Biochemist: The target is a PEGA domain-containing protein from a Flavobacteriales bacterium.
Target sequence: MKTRNLPRPSLRFVAVFAIATCIAPTGSAQKHTDKVMIRGQVLVSDTARSGTLEVVEVDNHYCVPLVVHSNGRFELVLEAGNKAYLRFEKDGYLTKEVLVDTHNANITREAVRKNKMLRFAVQMTPELPDKRLHYAAPVGIISFLNGTGLMKVRYDRRLVRRSDGDIVAN
Starting binder, 63 residues: MRRREALRRLEEIARAFLKDDFPDEDVEFEEARAEEDEDGDVLRLTRKVRINGELREFTIIYL

Here is the predicted structure of the unmutated complex.
């Protein structure tokens, strides 16, 4: 696979300008009850916590790179009734993924009040001596119950070996 | 030990979020509770706070 079919290098360094263009779409004059705001904190065990953390939101048509501030903070706004896959990558750390499914997040008054803002911390885990170990699934799936809209989180912290039974081709 | 460290980190994050979100308001910290899995690993922290006299819950999911 060619490394040039994705303009990653230019997107990373130019993304600050593109983020300013894409992130200020409507100036927040919109209906806020149809939105779920995510405020996150990335935790890194060593002192090199700034840098190339990649967070990719997968929507129908977009990958949206997120800017992570030097203190580990990031923010993201999701429409209700959407599904977002967040991937947290940093050199020297295991990749973690979080799935946020905002279906039902706004179906009751209590749900709207409670789900207006979701806050989570992602603890980046240093790579293990066995470099083949990694998370096979999202470490968290955040969803909202049909009927009530109350938040449900499913956790999966199992590690699996990448090459179980097969030679890995990268 | 691992549990205490995780809770300390989550409390620091909760205070930082509250300071950023409500910088000019009276925020009084009340009881907190943690959810844990069967192995004792922290899954989330819920902090009760009073903002201008109104009681609210502030939840952080730990991933």
């Amino acid at each position: 696979m060619k490394t040039r079919n994705l303009p990653r290098p230019s997107l990373r360094f130019v993304a600050v300008f593109a983020i300013a263009t894409c992130i200020a779409p409507t100036g927040s004059a919109q209906k806020h009850t149809d939105k779920v705001m995510i405020r996150g904190q990335v935790l890194v065990s060593d002192t090199a916590r700034s840098g190339t953390l990649e967070v990719v939101e997968v929507d129908n048509h977009y990958c949206v790179p997120l800017v992570v501030h030097s203190n580990g903070r990031f923010e993201l706004v999701l429409e209700a009734g959407n599904k977002a896959y967040l991937r947290f990558e940093k050199d020297g750390y295991l990749t973690k993924e979080v799935l946020v499914d905002t279906h039902n997040a706004n179906i009751t008054r209590e749900a709207v009040r409670k789900n207006k803002m979701l806050r989570f911390a992602v603890q980046m885990t240093p790579e293990l001596p066995d470099k083949r170990l990694h998370y096979a699934a999202p470490v968290g799936i955040i969803s909202f119950l049909n009927g009530t809209g109350l938040m449900k989180v499913r956790y999966d912290r199992r590690l699996v070996r990448r090459s179980d039974g097969d030679i890995v081709a990268n | 030990m691992r549990r205490r460290e995780a809770l300390r980190r989550l409390e620091e994050i909760a205070r930082a979020f509250l300071k950023d979100d409500f910088p000019d308001e009276d925020v009084e910290f009340e009881e907190a509770r943690a959810e844990e899995d069967e192995d004792g690993d922290v899954l989330r922290l819920t902090r009760k706070v009073r903002i201008n006299g109104e009681l609210r819950e502030f939840t952080i999911i730990y991933l």
Nothing here has been measured at the bench: the structures are computed, and each effect is called from how a structure prediction model rates the interface. The first design carries R9I/D21E, both on the binder's helix. Arg9 only grazes the target's Leu43 and Gln123, while Asp21 forms salt bridges with the target's Arg39 and Arg119. Does the pair leave binding intact?

Structural biologist: Yes, and it is predicted to improve it, so both mutations enter the template. Ile9 now rests against the target's Leu43, and Glu21 keeps both salt bridges while also lying along Arg39. Swapping a charge for a greasy side chain beside a leucine probably helps, but the two effects can't be separated.

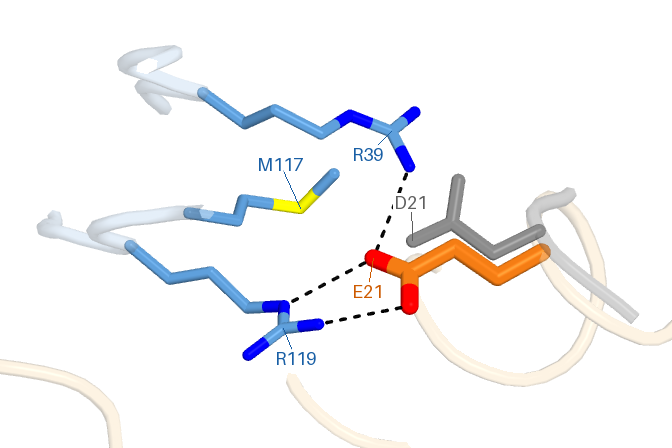
Close-up of D21E, with the old side chain in gray, the new one in orange and the target's Arg39, Met117 and Arg119 in blue. Here and below, any dashes link polar atoms that lie close in one sampled model; the text counts only contacts that most of the models share.

Biochemist: Next, E21R/I61V. Glu21 has the contacts you just described. Ile61, on the binder's third strand, pairs through its backbone with the target's Arg119 and Ala121, and its side chain sits among Phe120, Ile142, Met151, Val153 and Tyr155. Is this variant predicted to be the better binder?

Structural biologist: No, it is predicted worse, and the template stays as it was. Arg21 puts a positive charge near the target's Arg39, where repulsion is likely. Val61 keeps its backbone pairing but no longer reaches Ile142. The whole pose also shifts, so the blame can't be divided.

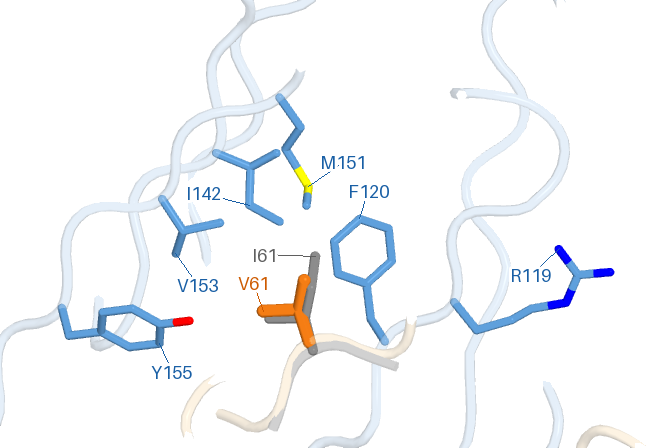
Close-up of I61V, with the target's Arg119, Phe120, Ile142, Met151, Val153 and Tyr155.

Biochemist: Consider A14L/I61M. Ala14, on the helix, has no steady contact with the target. Ile61 is still in the pocket we just discussed. Should we expect this variant to keep, gain or lose binding?

Structural biologist: It is likely to gain binding, and both mutations join the template. Leu14 just reaches the target's Arg119. Met61 keeps the backbone pairing and most of the pocket, though it gives up Tyr155. The contact changes are small and don't really explain the gain.

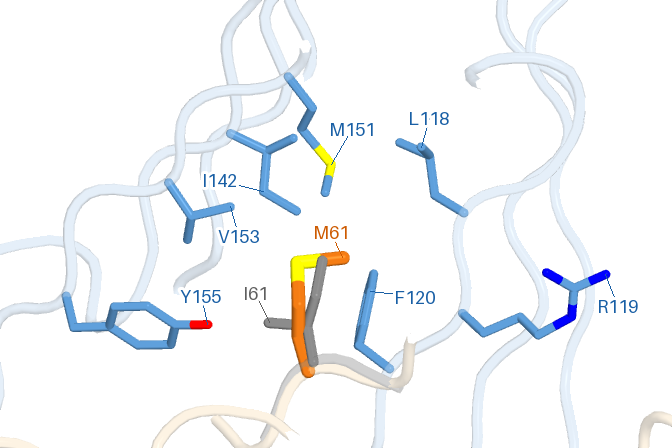
Close-up of I61M, with the target's Leu118, Arg119, Phe120, Ile142, Met151, Val153 and Tyr155.

Biochemist: The following design combines F17L/L63Y. Phe17, on the helix, covers the target's Arg39, Gly40, Arg73 and Arg119. Leu63, the last residue of the third strand, lies against Val98, Phe120, Val139 and Tyr155, and its backbone bonds to Lys96, Ala121 and Gln123. What consequence does the change have for binding?

Structural biologist: Binding becomes much weaker, by prediction, so the template is unchanged. Leu17 touches only Arg119. Tyr63 adds contacts with Gly140 and Ile142 but loses the backbone bond to Lys96. The likeliest reason is that leucine, smaller and without a ring, leaves the target's arginines less covered.

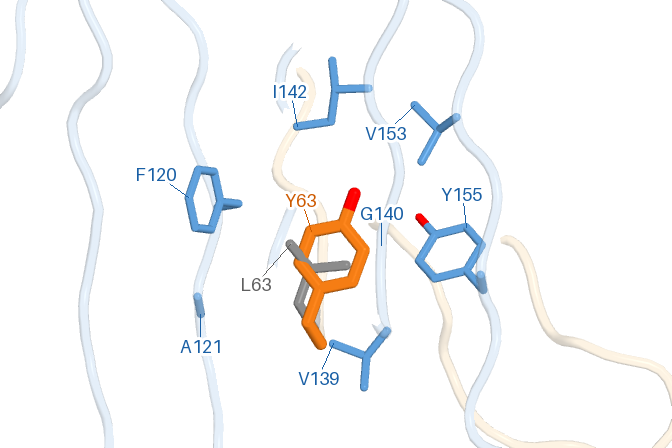
Close-up of L63Y, with the target's Phe120, Ala121, Val139, Gly140, Ile142, Val153 and Tyr155.

Biochemist: Now Y62H/L63I, neighbors on the third strand. Tyr62 hydrogen-bonds to the target's Gln123 and lies against it, and its backbone bonds to Arg157. Leu63 is as before. What happens to binding?

Structural biologist: It likely goes down, and neither mutation is kept. His62 still hydrogen-bonds to Gln123 but loses the rest. Ile63 keeps its backbone bonds, yet its side chain no longer rests on any of its four former partners. That lost hydrophobic contact is a plausible cause, though both positions changed.

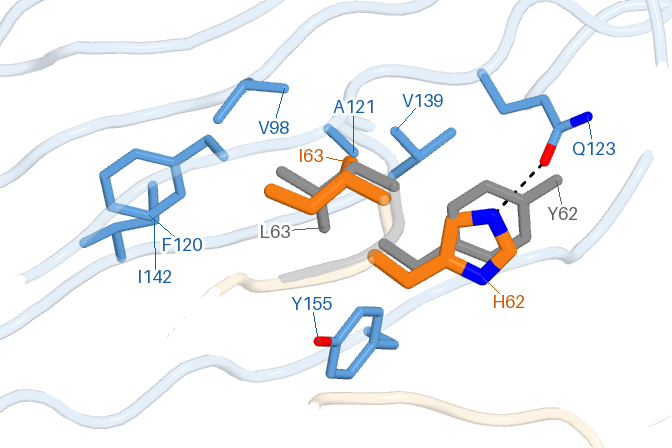
Close-up of L63I and Y62H, with the target's Val98, Phe120, Ala121, Gln123, Val139, Ile142 and Tyr155.

Biochemist: Tyr62 changes again in T59Y/Y62M. Thr59, also on the third strand, merely brushes the target's Arg119. Does this bring about stronger binding than the template's?

Structural biologist: No, binding is predicted to weaken greatly, and the template stands. Tyr59 gains contacts with the target's Met117 and Leu118 and backbone bonds with Met117 and Arg119. Met62, however, loses the bond to Gln123, and its side chain has no hydroxyl to replace it. That may matter more than the gains at 59.

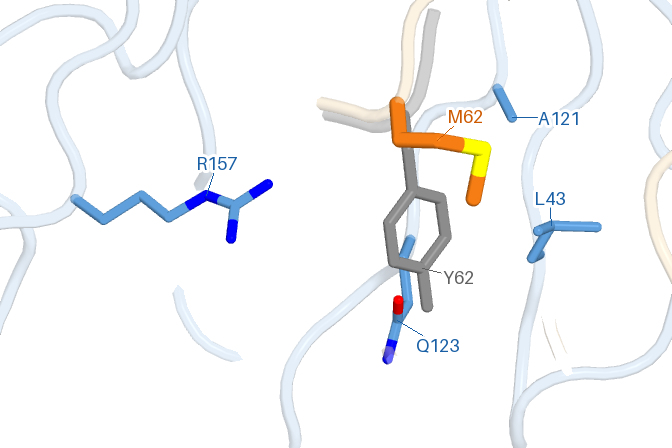
Close-up of Y62M, with the target's Leu43, Ala121, Gln123 and Arg157.

Biochemist: What about L18I/V42M? Leu18, on the helix, skims the target's Arg119. Val42, in the loop before the second strand, bonds to Arg157 through its backbone. Does the pair leave binding intact?

Structural biologist: Yes, it is predicted to be essentially untouched, so the template is kept. Ile18 loses its slight contact, and Met42 keeps the backbone bond. Neither original side chain does much at the interface, which fits the result.

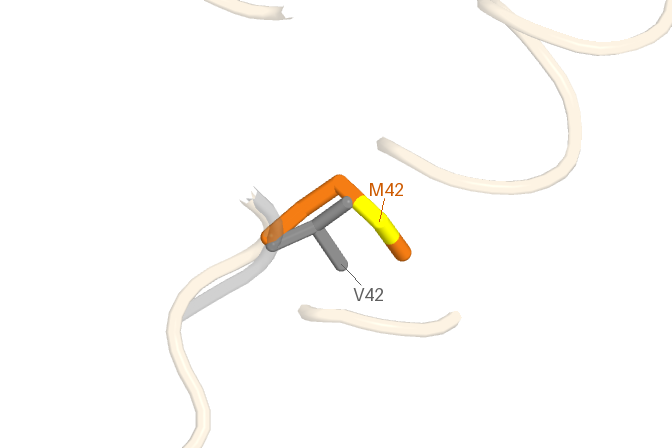
Close-up of V42M, where no target residue is close enough to be drawn.

Biochemist: Then L10A/R44Y. Leu10, on the helix, is just within reach of the target's Ala121. Arg44, on the second strand, lightly touches Met151, Val153 and Tyr155. Is this variant predicted to be the better binder?

Structural biologist: No, it is predicted far worse, and the template doesn't change. Ala10 has no steady contact, and Tyr44 touches only Tyr155. Elsewhere on the helix, Ile13 loses the target's Leu43, Phe17 loses Arg73 and Glu21 loses its packing on Arg39. The direct contacts were so light that they don't account for such a large drop.

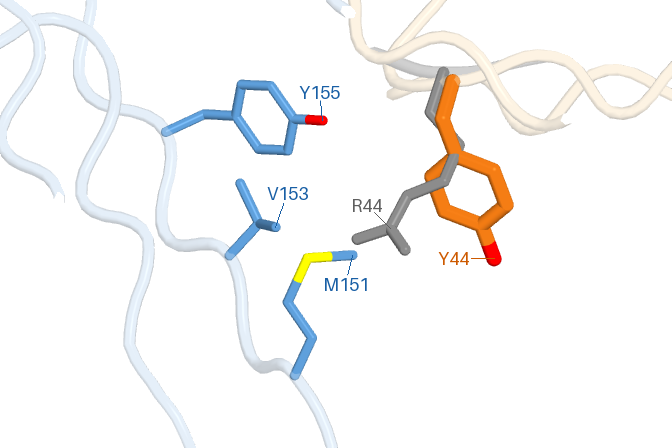
Close-up of R44Y, with the target's Met151, Val153 and Tyr155.

Biochemist: D20G/L43A comes next. Asp20, on the helix, makes a salt bridge with the target's Arg73. The binder's own Leu43, on the second strand, lies against Tyr155 and bonds to it through its backbone. Would you expect binding to be kept, gained or lost?

Structural biologist: Binding is likely to be lost, so both mutations are dropped. Gly20 has no charge to offer Arg73, which is the clearest deficit. Ala43 keeps both kinds of contact with Tyr155, though with a smaller side chain. A new salt bridge between the binder's Asp37 and the target's Arg157 doesn't make up for it.

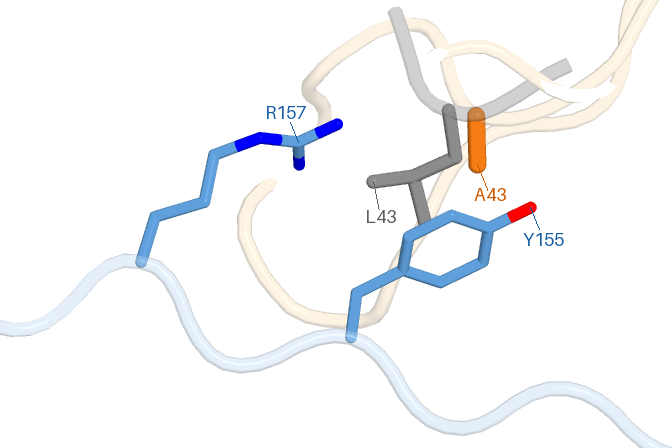
Close-up of L43A, with the target's Tyr155 and Arg157.

Biochemist: Take A16Q/T59V. Ala16, on the helix, lightly touches the target's Arg73, and Thr59 still only brushes Arg119. What consequence does this have for binding?

Structural biologist: Binding becomes much weaker in the prediction, and the template remains. Gln16 now lies on Arg73, and Val59 picks up Leu118 plus backbone bonds with Met117 and Arg119. Meanwhile Phe17 and Glu21 both lose their packing on Arg39. Perhaps the larger Gln16 disturbs the helix's fit, but Val59 could equally be responsible.

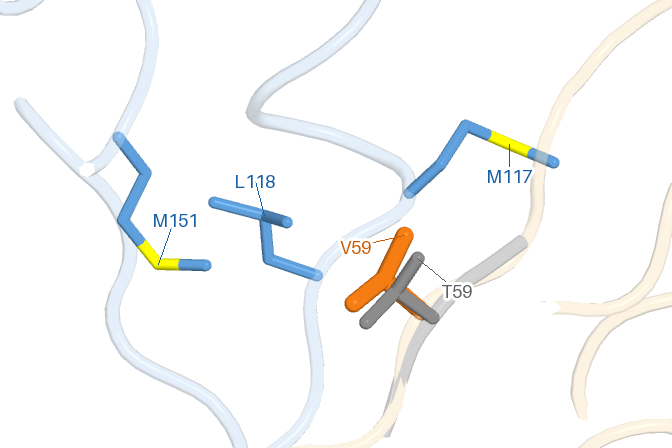
Close-up of T59V, with the target's Met117, Leu118 and Met151.

Biochemist: Back to the helix with L14R/F17A. Leu14 barely reaches the target's Arg119, and Phe17 covers Arg39, Gly40, Arg73 and Arg119. What happens to binding?

Structural biologist: It likely goes down, by a wide margin, and the template is retained. Arg14 finds no steady partner, and Ala17 only grazes Arg73 and Arg119. Alanine is probably too small to replace the ring, although the new charge at 14 may contribute.

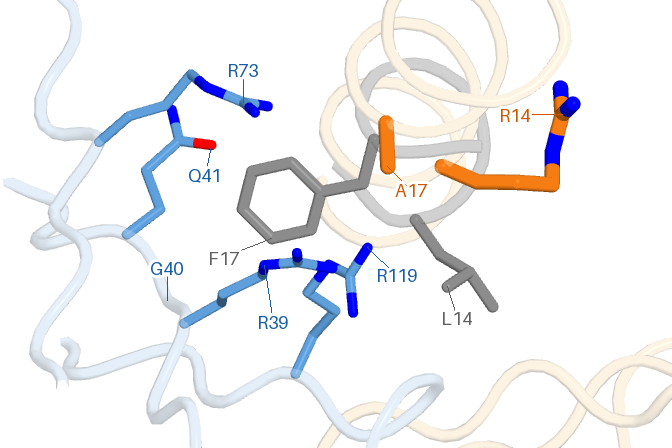
Close-up of F17A and L14R, with the target's Arg39, Gly40, Gln41, Arg73 and Arg119.

Biochemist: Now A16G/L63F. Ala16 has its light touch on the target's Arg73, and Leu63 its hydrophobic contacts and backbone bonds. Does this variant bind more strongly than the template?

Structural biologist: Yes, stronger binding is predicted, and both mutations are carried forward. Gly16 still grazes Arg73. Phe63 loses the backbone bond to Lys96 but keeps its old side-chain partners and adds Gly140, Ile142 and Val153. The larger hydrophobic ring probably fills this greasy area better, though Gly16 may share the credit.

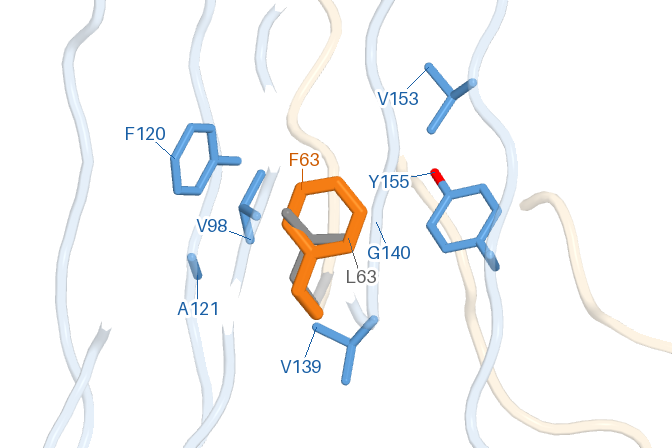
Close-up of L63F, with the target's Val98, Phe120, Ala121, Val139, Gly140, Val153 and Tyr155.

Biochemist: Next is D41M/R44K. Asp41, in the loop, scarcely meets the target's Arg157, and Arg44 has its light contacts with Met151, Val153 and Tyr155. Does the pair leave binding intact?

Structural biologist: Yes, binding is predicted to be about the same, so the template stays. Met41 touches Arg157 as lightly as before, and Lys44 keeps only Tyr155. Lysine preserves the positive charge, and neither position had much contact to lose.

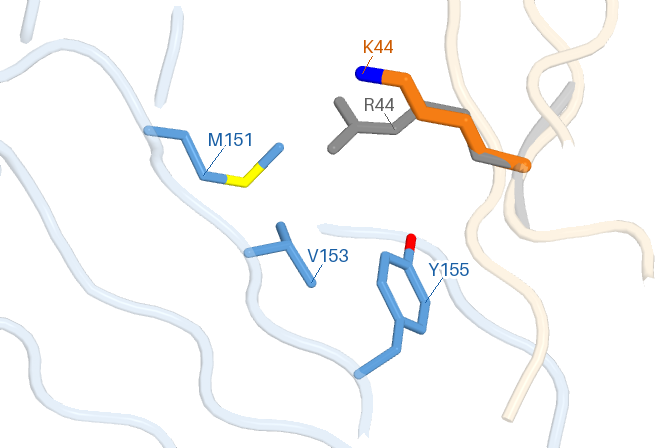
Close-up of R44K, with the target's Met151, Val153 and Tyr155.

Biochemist: E21D/Y62P revisits two positions. Glu21 holds the target's Arg39 and Arg119, and Tyr62 holds Gln123 and Arg157. Is this predicted to be the better binder?

Structural biologist: No, it is predicted far worse, and the template is untouched. Asp21 keeps both salt bridges but not the packing on Arg39. Pro62 keeps the backbone bond to Arg157 but loses Gln123 altogether, having no polar side chain to bond with it. That loss is the likelier cause.

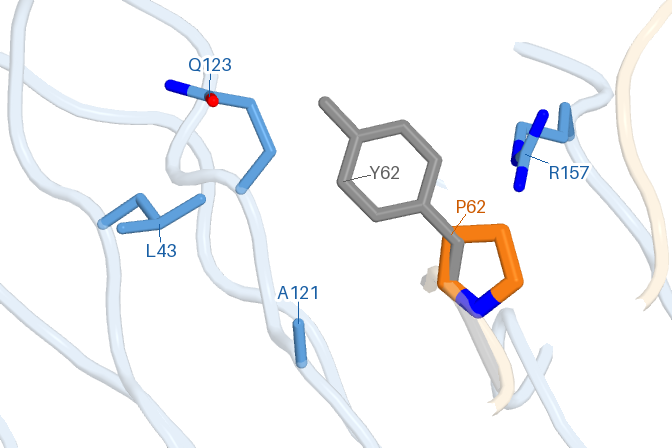
Close-up of Y62P, with the target's Leu43, Ala121, Gln123 and Arg157.

Biochemist: Consider F17Y/R44Y, with Phe17 over the target's arginines and Arg44 near Met151, Val153 and Tyr155. Is binding expected to be kept, gained or lost?

Structural biologist: It is likely to be lost, so the template holds. Tyr17 still lies on Arg39, Arg73 and Arg119, and its side chain hydrogen-bonds to the backbone of Gly40. Tyr44 touches only Tyr155, and the binder's Phe58 comes away from Arg119. These contacts don't settle which mutation does the harm.

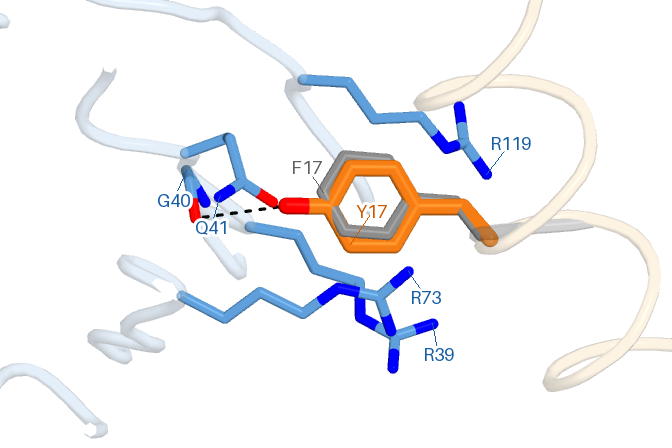
Close-up of F17Y, with the old binder laid onto the new pose and the target's Arg39, Gly40, Gln41, Arg73 and Arg119.

Biochemist: L14V/D41E makes two modest changes. Leu14 just reaches the target's Arg119, and Asp41 just reaches Arg157. What consequence follows for binding?

Structural biologist: Binding becomes weaker, according to the model, and the template is kept. Val14 is shorter and loses its touch on Arg119, while Glu41 behaves much like Asp41. The contact changes are too slight to explain the result with confidence.

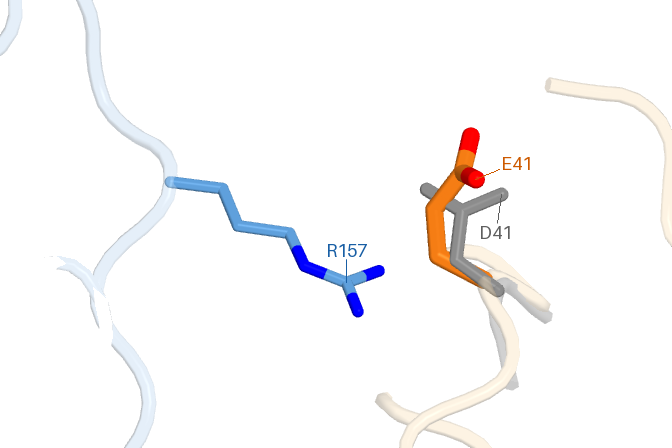
Close-up of D41E, with the target's Arg157.

Biochemist: What of L18R/F58G? Leu18 skims the target's Arg119, and Phe58, on the third strand, lies against that same arginine. What happens to binding?

Structural biologist: It likely goes down sharply, and the template survives. Arg18 brings one positive charge close to another, and Gly58 has no side chain to cover Arg119. Either could hurt, and the design doesn't separate them.

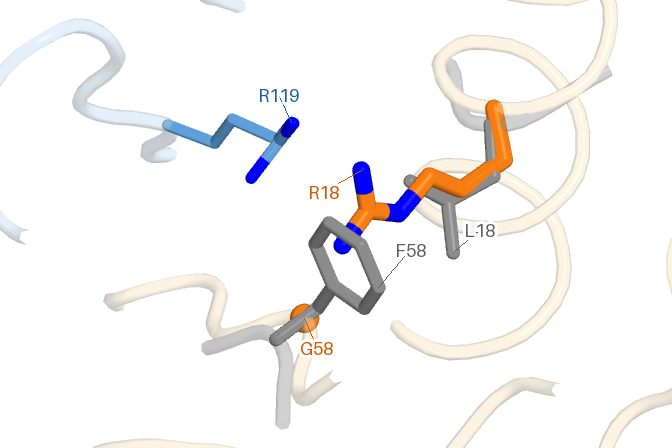
Close-up of F58G and L18R, with the target's Arg119.

Biochemist: And T59E/I60L, on the third strand? Thr59 brushes the target's Arg119, and Ile60 lies on Arg119 and Phe120. Is binding stronger than the template's?

Structural biologist: No, it is predicted to match the template, which therefore stays. Glu59 makes only light contact with Arg119 and Met151. Leu60 keeps both of its predecessor's partners, as expected for a side chain of similar size and character.

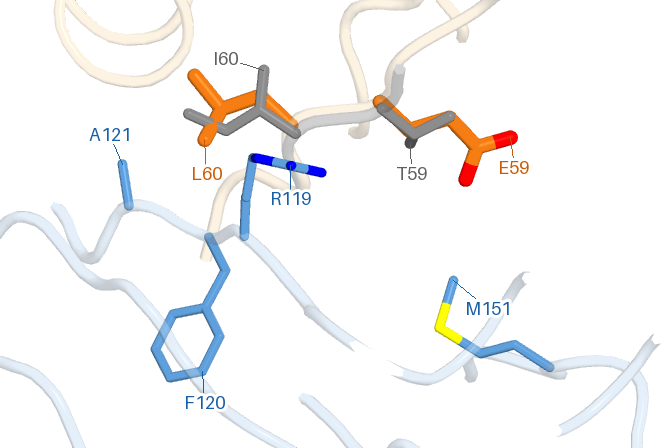
Close-up of I60L and T59E, with the target's Arg119, Phe120, Ala121 and Met151.

Biochemist: Which design is best overall, then?

Structural biologist: The template from A16G/L63F, which also carries R9I, D21E, A14L and I61M. It is predicted to be far better than the start.
Final binder: MRRREALRILEEILRGFLKDEFPDEDVEFEEARAEEDEDGDVLRLTRKVRINGELREFTIMYF

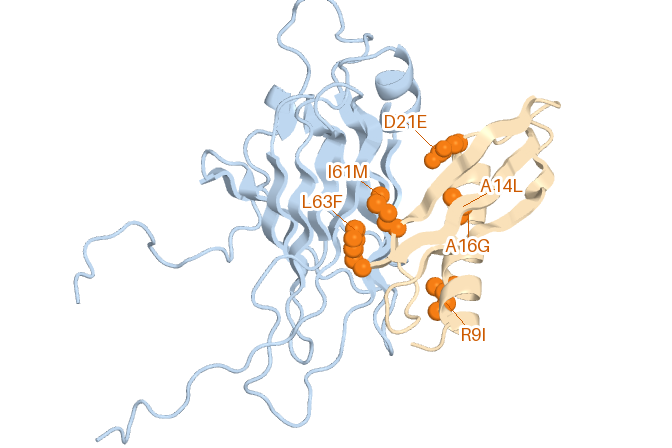
The whole final complex, with the target in pale blue, the binder in pale orange and the side chains that differ from the start as orange spheres.

Biochemist: So what does this target want from a binder?

Structural biologist: The predictions favor a helix that answers the target's arginines and a third strand that pairs with its edge and fills its hydrophobic surface. On the helix, keep Phe17: leucine, alanine and tyrosine all appear in weaker designs. Keep acids at 20 and 21, facing Arg73, Arg39 and Arg119, and prefer glutamate at 21. Ile9 and Ile13 suit the target's Leu43.

On the strand, position 63 favors a large hydrophobic side chain, with phenylalanine the best seen. Met61 suits its pocket, and Tyr62 should stay, since histidine, methionine and proline all accompany losses. Phe58 also looks worth keeping over Arg119.

Avoid adding positive charge near Arg39 or Arg119. Val42 and Ile60 tolerate similar hydrophobic residues, and Arg44 accepts lysine, whereas tyrosine there appears only in weaker designs. Most of these lessons come from paired mutations, so they are leads to test singly.